Side-chain replacements in an antibody Fv against TorD

The target was the cytoplasmic chaperone TorD from Sphingomonas.

Target sequence: MEQLSPTDALREAISRVGSQSAMGRLVGVTQAAVWGWLKLNKPLPAEHVLLVERETGIPKEVLRPDIYPDDSATPRASLEPAR

Starting Fv, numbered sequentially along each chain: VH: EVQLVESGGGLVQPGGSLRLSCAASGFTYRSDTMHWVRQAPGKGLEWVASIIPYTGRTSYADSVKGRFTISADTSKNTAYLQMNSLRAEDTAVYYCARTLFDYSRSNSGHPLLYWGQGTLVTVSS VL: DIQMTQSPSSLSASVGDRVTITCRASQSISDDKLAWYQQKPGKAPKLLIYSASTLQSGVPSRFSGSRSGTDFTLTISSLQPEDFATYYCQQALTFLILTFGQGTKVELK

Folding the sequences together gives this model.
Amino acid sequence: MEQLSPTDALREAISRVGSQSAMGRLVGVTQAAVWGWLKLNKPLPAEHVLLVERETGIPKEVLRPDIYPDDSATPRASLEPAR
Amino acid sequence: EVQLVESGGGLVQPGGSLRLSCAASGFTYRSDTMHWVRQAPGKGLEWVASIIPYTGRTSYADSVKGRFTISADTSKNTAYLQMNSLRAEDTAVYYCARTLFDYSRSNSGHPLLYWGQGTLVTVSS
Amino acid sequence: DIQMTQSPSSLSASVGDRVTITCRASQSISDDKLAWYQQKPGKAPKLLIYSASTLQSGVPSRFSGSRSGTDFTLTISSLQPEDFATYYCQQALTFLILTFGQGTKVELK
């Protein structure tokens, strides 16, 4: 299964919460900080992972695979309707 | 291929209660979402409630907040809409709809790709 | 709080006509928050277009979506008899808070 890069997982999380400004409000940082993470291709900072998982449904193992081992059954690594 | 089957609709008096079910088959992802969308006779679509079954996070339209509760049982791949204090204006066909998030694609928009055929709720004296 | 205003509310057209339906957002939204659905009488809605312009699998290429500012447009390039239906735009302020336009009923002459 190919997964989103941690940076792409962050972009998806931002899309789910609505905007960079909304993500900043959710995790208690400025919009500029969120923009900085994206500009530098950084993943979501570790201290925000569990909150963002709860609010967006994106698993912590996708947001930060370097911190959380993948014990999720994502057996549909390549999702297609006619799998 | 995901299939959704709603059940639990029927005729109920104002002030009554009803519980709708949406049973899903086919495969799902943990980040998938489920939604209830209703349509009053001759009217447009109205979003009612949403849930992330994996985390239990919910949201509700203002018109139903405090009266309706969405929930999910992931072991049965089923979502529920508990409707209390029903009013005539709640009369509608209730659809369940789901998105699928494909971890191999980013920024997909999360459209309502899968819909059930709906269950009719009639609130009438 | 984003309102979606859909126009026209209904239209009549002939087979072969180009049909355009507009959905205006009350404030700017990202393309990835906008979808279009078709609903035929007695049936559930069917996804046509997501992310403003991406055609869902199995949807005929005569359907297309576009955007200009806060106006999103669904176009049917050459109307067919099976396109008689009501069309809805839908936006998601977040992926758990949705708003539909009022619908546009397309009737064949």
């Amino acid at each position: 299964m190919e997964q989103l890069s941690p940076t792409d997982a962050l972009r998806e999380a931002i899309s789910r919460v609505g905007s960079q400004s909304a993500m900043g409000r959710l995790v208690g940082v400025t919009q500029a900080a969120v923009w900085g993470w994206l500009k530098l291709n950084k993943p979501l900072p570790a201290e925000h992972v569990l909150l963002v998982e709860r609010e967006t449904g994106i698993p912590k193992e996708v947001l930060r695979p370097d911190i959380y081992p993948d014990d999720s059954a994502t057996p549909r690594a390549s999702l297609e309707p006619a799998r | 291929e995901v299939q959704l089957v709603e059940s639990g609709g029927g005729l109920v008096q104002p002030g009554g209660s009803l519980r709708l079910s949406c049973a899903a088959s086919g495969f799902t992802y943990r980040s998938d979402t489920m939604h209830w969308v209703r349509q009053a006779p001759g009217k447009g679509l109205e979003w009612v409630a949403s849930i992330i079954p994996y985390t239990g996070r919910t949201s509700y339209a203002d018109s139903v907040k405090g009266r309706f509760t969405i929930s999910a049982d992931t072991s049965k791949n089923t979502a529920y809409l508990q409707m209390n204090s029903l009013r005539a204006e709640d009369t509608a066909v209730y659809y369940c709809a789901r998105t699928l998030f494909d971890y191999s694609r980013s920024n997909s928009g999360h459209p309502l790709l899968y819909w059930g055929q709906g269950t009719l709720v009639t609130v009438s004296s | 709080d984003i309102q979606m205003t859909q126009s026209p509310s209904s239209l009549s057209a002939s087979v072969g006509d180009r049909v355009t339906i507009t959905c205006r957002a009350s404030q700017s939204i990202s393309d990835d928050k906008l979808a279009w659905y078709q609903q035929k009488p007695g049936k559930a809605p069917k996804l046509l277009i997501y992310s403003a312009s991406t055609l869902q699998s199995g949807v005929p290429s005569r359907f297309s979506g576009s955007r200009s500012g806060t106006d999103f447009t669904l176009t049917i390039s050459s109307l067919q008899p099976e396109d008689f239906a009501t069309y809805y735009c839908q936006q998601a302020l977040t992926f758990l808070i949705l708003t539909f336009g009022q619908g546009t009923k397309v009737e064949l002459k």

Every structure and outcome here is a computed prediction rather than a laboratory measurement.

Relative to the starting design, heavy R105P with light I97L weakened the predicted association. Heavy Arg105, in CDR-H3, had only grazed target Leu4, and light Ile97 had no regular contact. The variant could not be placed reliably on the target, which these sparse contacts did not explain.

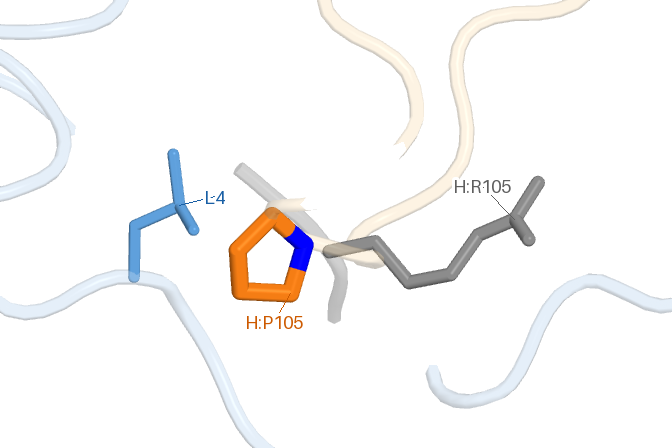
Heavy R105P is overlaid on the earlier pose near target Leu4, with the old side chain gray, the new one orange and the target blue. Throughout, dashed lines are the polar contacts of just the one model drawn; the description keeps to bonds found in a majority of the models.

Introducing heavy R105P alone brought a decline in predicted binding, again without a dependable pose. Proline removes a positive charge and restricts the backbone, and either might have mattered more than the faint contact with target Leu4.

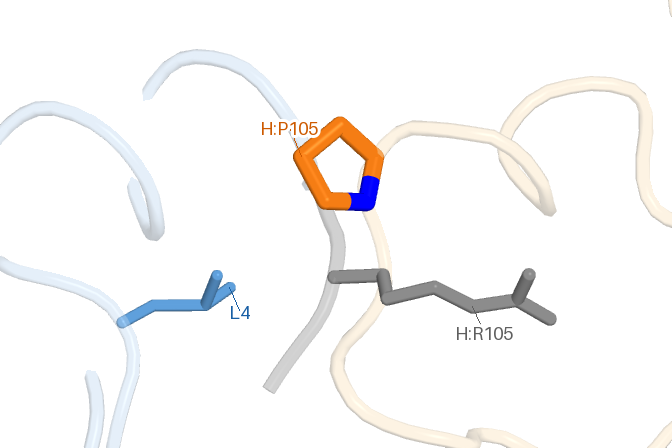
Heavy R105P is overlaid on the earlier pose beside target Leu4.

The modelled interface with heavy T55S and D102F was likely worse than that of the current lead, still the starting design. Heavy Thr55, in CDR-H2, had rested against target Arg54, while heavy Asp102 had no lasting partner. Serine's missing methyl group or phenylalanine's bulk could have contributed, but the pose was too uncertain to tell.

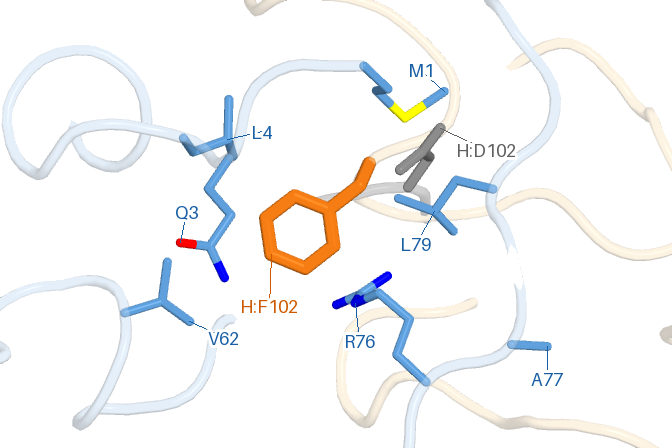
Heavy D102F is shown with target residues including Gln3, Leu4 and Val62.

With light F95L, the binder was predicted to bind far less avidly. Light Phe95, in CDR-L3, had lain against target Arg16 and Thr56, and no reliable pose emerged with leucine. Since both side chains are hydrophobic, the ring's size or flat face probably mattered; aromatic rings pair well with arginine.

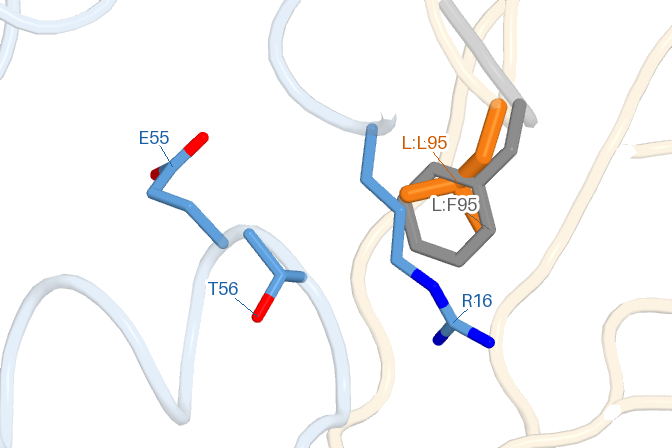
Light F95L is shown with target Arg16, Glu55 and Thr56.

A variant combined heavy S31R, R105H, S108Y and Y114K, and the computed outcome was a steep decline. Heavy Ser31, in CDR-H1, had hydrogen-bonded through its backbone to target Arg16, while the other three positions made little or no contact. A new arginine there might have been crowded or repelled, although no trustworthy pose was available to show it.

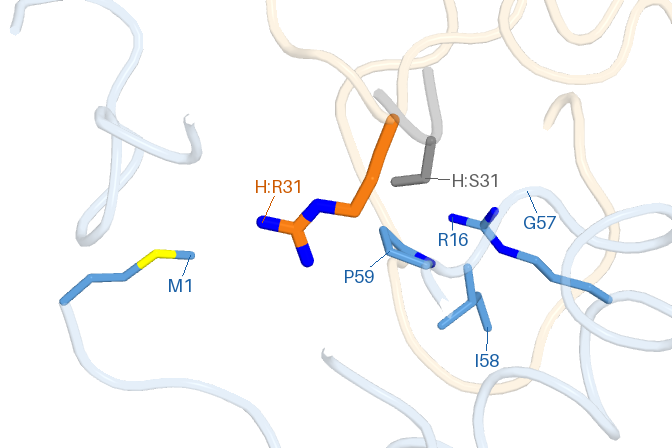
Heavy S31R is overlaid on the earlier pose near target Arg16, Gly57 and Ile58.

Relative to the current lead, heavy S31G, L100Y, S104T and R105P strengthened the predicted association, and all four were carried forward. The pose shifted. Heavy Gly31 kept the backbone bond to target Arg16, and heavy Tyr100, like the leucine, had no regular partner. Faint contacts became firmer as heavy Thr104 settled against target Glu2 and heavy Pro105 against Glu2 and Leu4. Heavy Phe101 also reached target Ile58. Proline had been unfavorable alone, so its effect apparently depended on the accompanying replacements.

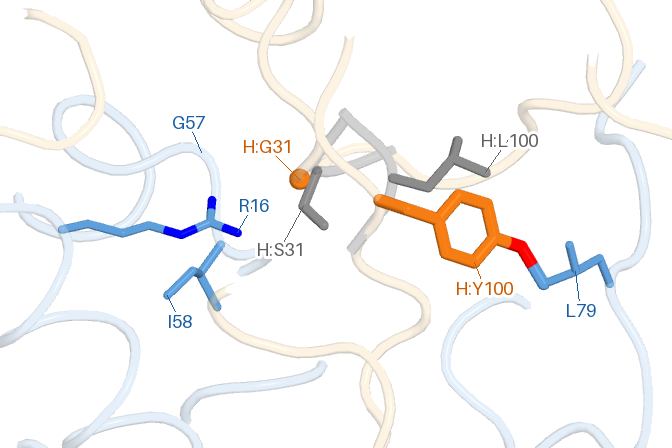
Heavy S31G and L100Y are shown with target Arg16, Gly57, Ile58 and Leu79.

Introducing heavy Y29F and G31S gave a large decline in predicted binding. Heavy Tyr29 had brushed target Arg76 and Glu80, whereas phenylalanine leaned on target Pro75. Restoring serine preserved the backbone bond to target Arg16, but heavy Phe101 lost target Ile58. That contact had arrived with glycine, hinting that a lack of side chain allowed a closer fit, though position 31 was never changed alone.

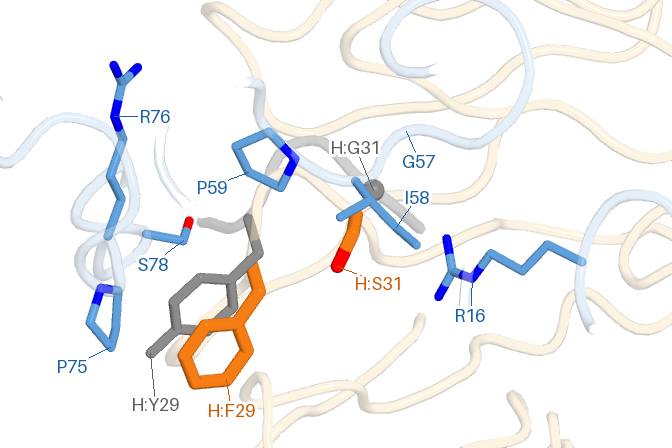
Heavy G31S and Y29F are shown with target residues including Arg16, Ile58 and Pro75.

The modelled interface with heavy G109D and light K33R was likely poorer than the current lead's. Heavy Gly109 had skimmed target Glu12, and aspartate, possibly repelled by the like charge, made no stable contact. Light Arg33, in CDR-L1, hydrogen-bonded to target Ser15, which lysine had only grazed. However, the pose moved, bringing heavy Arg30 near the similarly positive target Lys60. Packing was also lost between heavy Arg57 and target Glu55, and between heavy Phe101 and target Ile58.

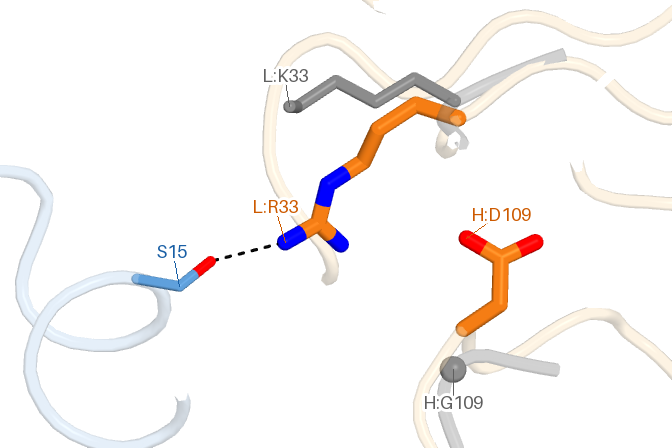
Light K33R and heavy G109D are shown with target Ser15, the old binder overlaid on the new pose.

With heavy I52N and F101V, the binder was expected to hold the target much less tightly, and its placement became uncertain. Heavy Ile52, in CDR-H2, had covered target Thr56 and Gly57, while heavy Phe101 spanned target Leu4, Glu12, Arg16 and Ile58. Polar asparagine and small valine probably supplied too little nonpolar surface, although their effects could not be separated.

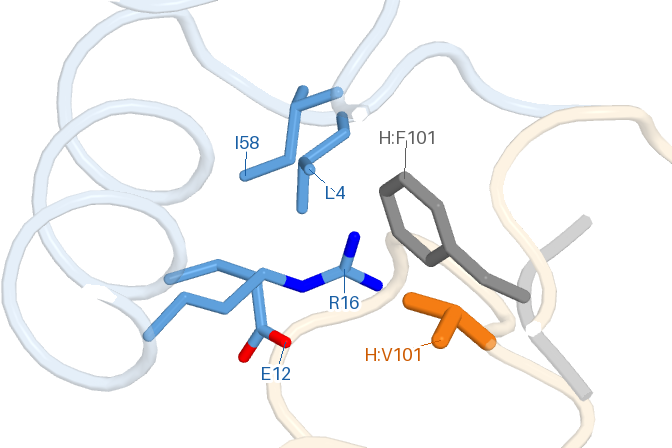
Heavy F101V is shown among target Leu4, Glu12, Arg16 and Ile58.

Another variant carried heavy R57L, Y100H, Y103M and S108D, and predicted binding fell sharply, with no credible pose. Heavy Arg57 had formed a salt bridge with target Glu55 and a hydrogen bond to its backbone, neither of which a leucine side chain can make. Heavy Tyr103 had packed against target Pro59 and Val62 while pairing backbones with Leu4. Heavy Tyr100 had no regular contact, and heavy Ser108 had lightly touched target Leu4 and Glu12, an awkward neighbor for aspartate. Any of these replacements might have contributed.

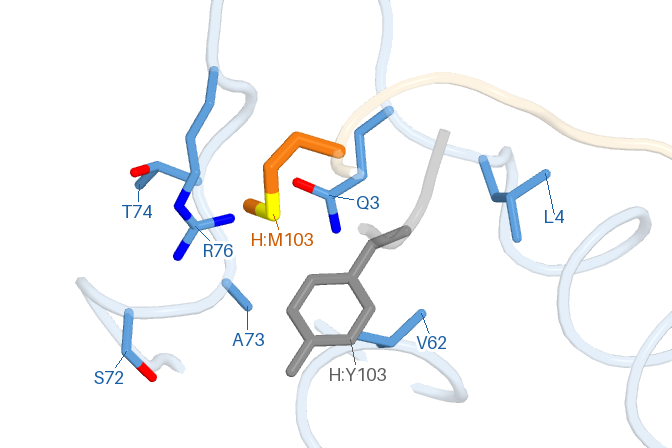
Heavy Y103M is overlaid on the earlier pose near target Gln3, Leu4 and Val62.

Relative to the current lead, heavy R30H, D102L and Y103M with light K33S greatly weakened the predicted association. In a different pose, heavy His30 still lay against target Pro59 but lacked arginine's salt bridge to Glu61. Heavy Met103 kept none of tyrosine's contacts, suggesting that a flexible chain was a poor substitute for the ring. Heavy Leu102 gained only glancing contact with target Glu2 and Leu4, and light Ser33 lost lysine's slight contact with target Ser15 and Gly18.

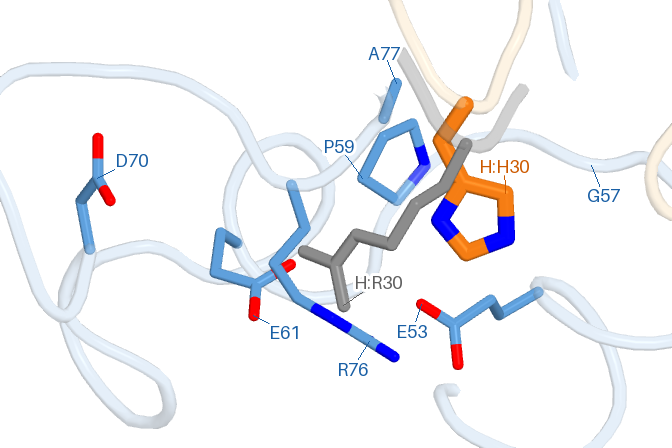
Heavy R30H is shown with target residues including Pro59, Glu61 and Arg76.

Introducing heavy P111K improved predicted binding, and this variant became the current lead. Neither proline nor lysine at this CDR-H3 position touched the target consistently, so contacts did not explain the gain. A freer backbone or the added charge may have helped indirectly.

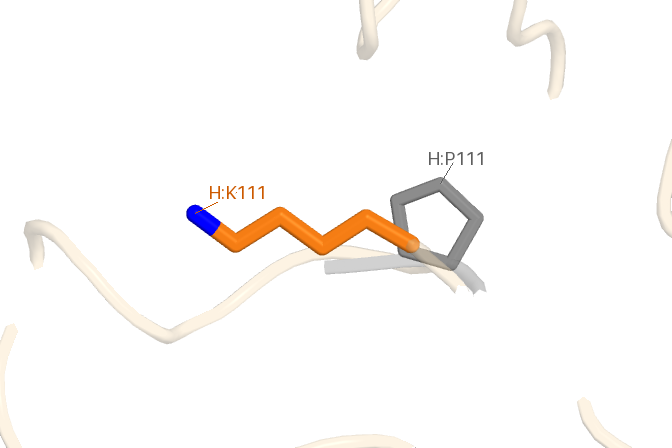
Heavy P111K is shown with the old binder overlaid on the new pose and no target residue close enough to draw.

The modelled interface with heavy Y29W, I52L, S108Y and G109N was likely far worse than the current lead's. The larger rings found partners, heavy Trp29 at target Pro81 and heavy Tyr108 at target Glu12. Yet heavy Leu52 only skimmed target Thr56 and Gly57, where isoleucine had packed, and heavy Asn109 lost glycine's backbone bond to target Glu12. As the pose shifted, heavy Arg57 stopped packing against target Glu55, and light Asp32 and Lys33 lost hydrogen bonds to target Ser15. The new contacts apparently did not compensate.

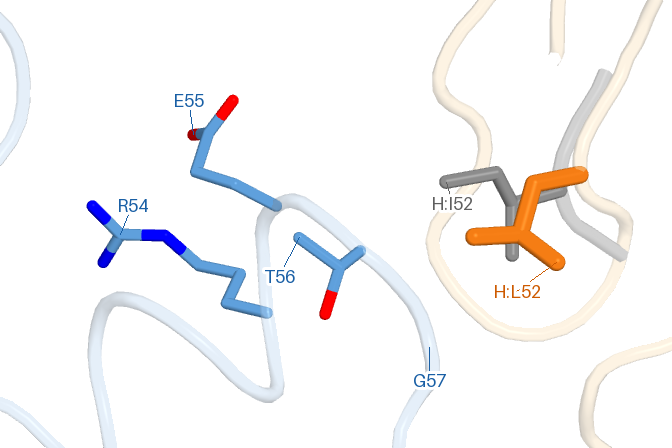
Heavy I52L is shown beside target Arg54, Glu55, Thr56 and Gly57.

With heavy I52N and light L93Y, the binder was predicted to bind far less avidly and had no reliable pose. Light Leu93 had made only marginal contact with target Gly18, whereas heavy Ile52 had sat against target Thr56 and Gly57. Every variant replacing this isoleucine had fared much worse, suggesting that both its hydrophobicity and its shape mattered, though each included other replacements.

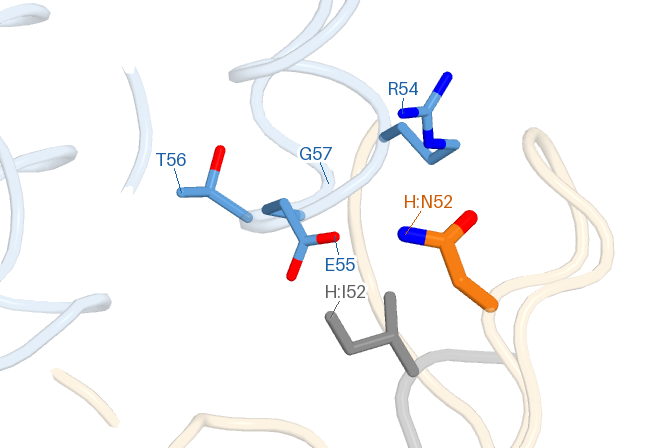
Heavy I52N is shown beside target Arg54, Glu55, Thr56 and Gly57.

Heavy Y100T and T104W were introduced together, and the computed outcome was a large decline. Heavy position 100 still had no steady partner. Heavy Thr104 had fitted against target Met1 and Glu2, but tryptophan merely brushed target Leu4 and Asp8. In the shifted pose, heavy Tyr54 gained a hydrogen bond to target Glu53 and contact with Pro59, while heavy Tyr103 lost its hold on target Leu4, Pro59 and Val62. Either added bulk or lost support within the loop might have displaced it.

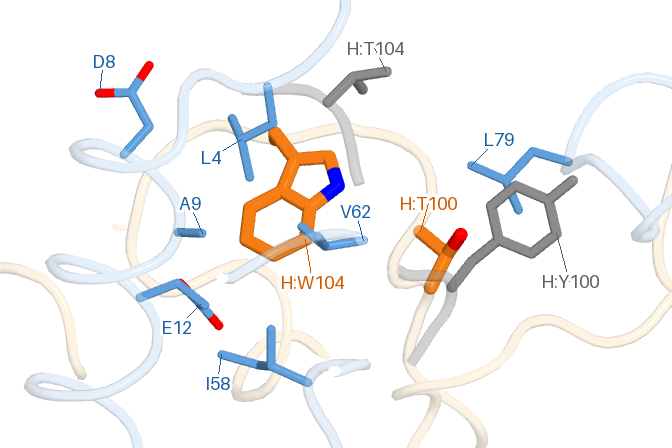
Heavy T104W and Y100T are shown with target residues including Leu4, Asp8 and Val62.

Relative to the current lead, heavy T33S with light L98W strengthened the predicted association, and both were kept. Neither position contacted the target regularly before or after, so the effect was probably indirect. The pose adjusted, and heavy His110 gained packing against target Ser15 and Arg16. Meanwhile, heavy Arg57 and light Lys33 lost their bonds to the backbones of target Glu55 and Ser15, respectively, and light Phe95 left target Thr56. These exchanges did not clearly account for the gain.

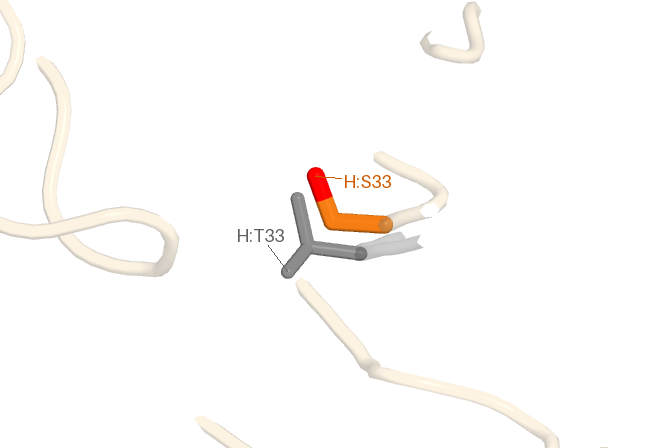
Heavy T33S is shown with no target residue close enough to draw.

Introducing heavy S106I and light F95Q brought a decline in predicted binding. Heavy position 106 remained without a stable contact. Light Gln95 kept phenylalanine's backbone bond and packing with target Arg16, and added Thr56. However, the pose shifted, heavy Ile52 left target Thr56 and Gly57, and heavy Thr55 lost its bond to the backbone of target Arg54. The ring may therefore have helped to position the neighboring CDR-H2.

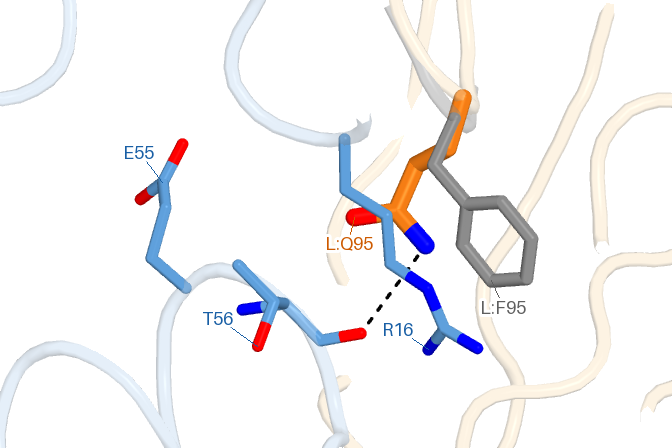
Light F95Q is shown with target Arg16, Glu55 and Thr56.

The modelled interface with heavy R30L and G109Y plus light T94E and F95S was likely much worse than the current lead's. Heavy Arg30 had packed against target Pro59 and paired with Glu61, despite lying near the positive Arg76. Heavy Gly109 had bonded through its backbone to target Glu12, light Thr94 had touched target Val17, and light Phe95 had engaged target Arg16. No dependable pose emerged, so the lost charge, added bulk, new acid and missing ring all remained possible causes.

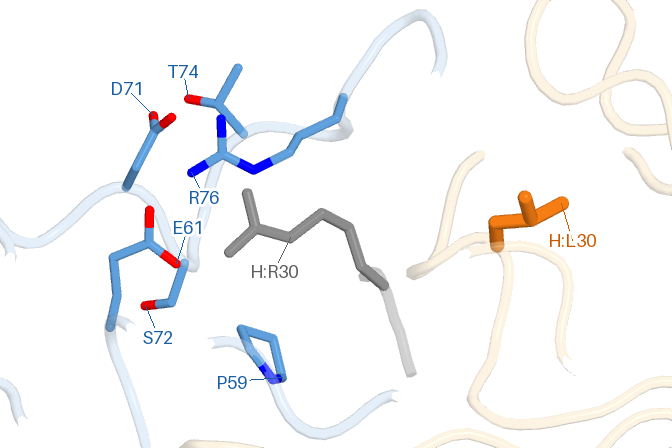
Heavy R30L is overlaid on the earlier pose near target Pro59, Glu61 and Arg76.

The best design carried heavy S31G, T33S, L100Y, S104T, R105P and P111K with light L98W. It was predicted to bind far better than the starting design, and its interface was modelled with confidence.

Final sequence: VH: EVQLVESGGGLVQPGGSLRLSCAASGFTYRGDSMHWVRQAPGKGLEWVASIIPYTGRTSYADSVKGRFTISADTSKNTAYLQMNSLRAEDTAVYYCARTYFDYTPSNSGHKLLYWGQGTLVTVSS VL: DIQMTQSPSSLSASVGDRVTITCRASQSISDDKLAWYQQKPGKAPKLLIYSASTLQSGVPSRFSGSRSGTDFTLTISSLQPEDFATYYCQQALTFLIWTFGQGTKVELK

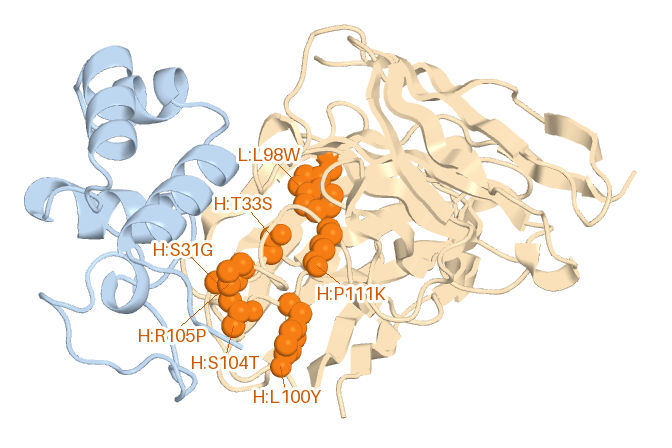
The final complex is shown with the target pale blue, the binder pale orange and the side chains that differ from the start as orange spheres.

The predictions favored aromatic rings at the core: heavy Phe101 against target Leu4, Arg16 and Ile58, heavy Tyr103 against target Gln3, Pro59 and Val62, and light Phe95 against target Arg16. Compact side chains suited the other packing sites, with heavy Ile52 at target Thr56 and Gly57, heavy Thr55 at target Arg54, heavy Thr104 and Pro105 at the target's N-terminus, and light Thr94 at target Val17. Heavy Arg30 and Arg57 supplied positive partners for target Glu61 and Glu55. Glycines at heavy 31 and 109 bonded through their backbones to target Arg16 and Glu12, while heavy His110 and light Asp32 and Lys33 gathered around target Ser15.

The predictions disfavored variants that removed those rings or arginines, replaced heavy Ile52, enlarged the glycines or heavy Thr104, or put an acid beside target Glu12, although most of this evidence came from combined replacements. They favored preserving those contacts while tuning positions without a direct partner, such as heavy 111, and judging each new contact by what it displaced elsewhere.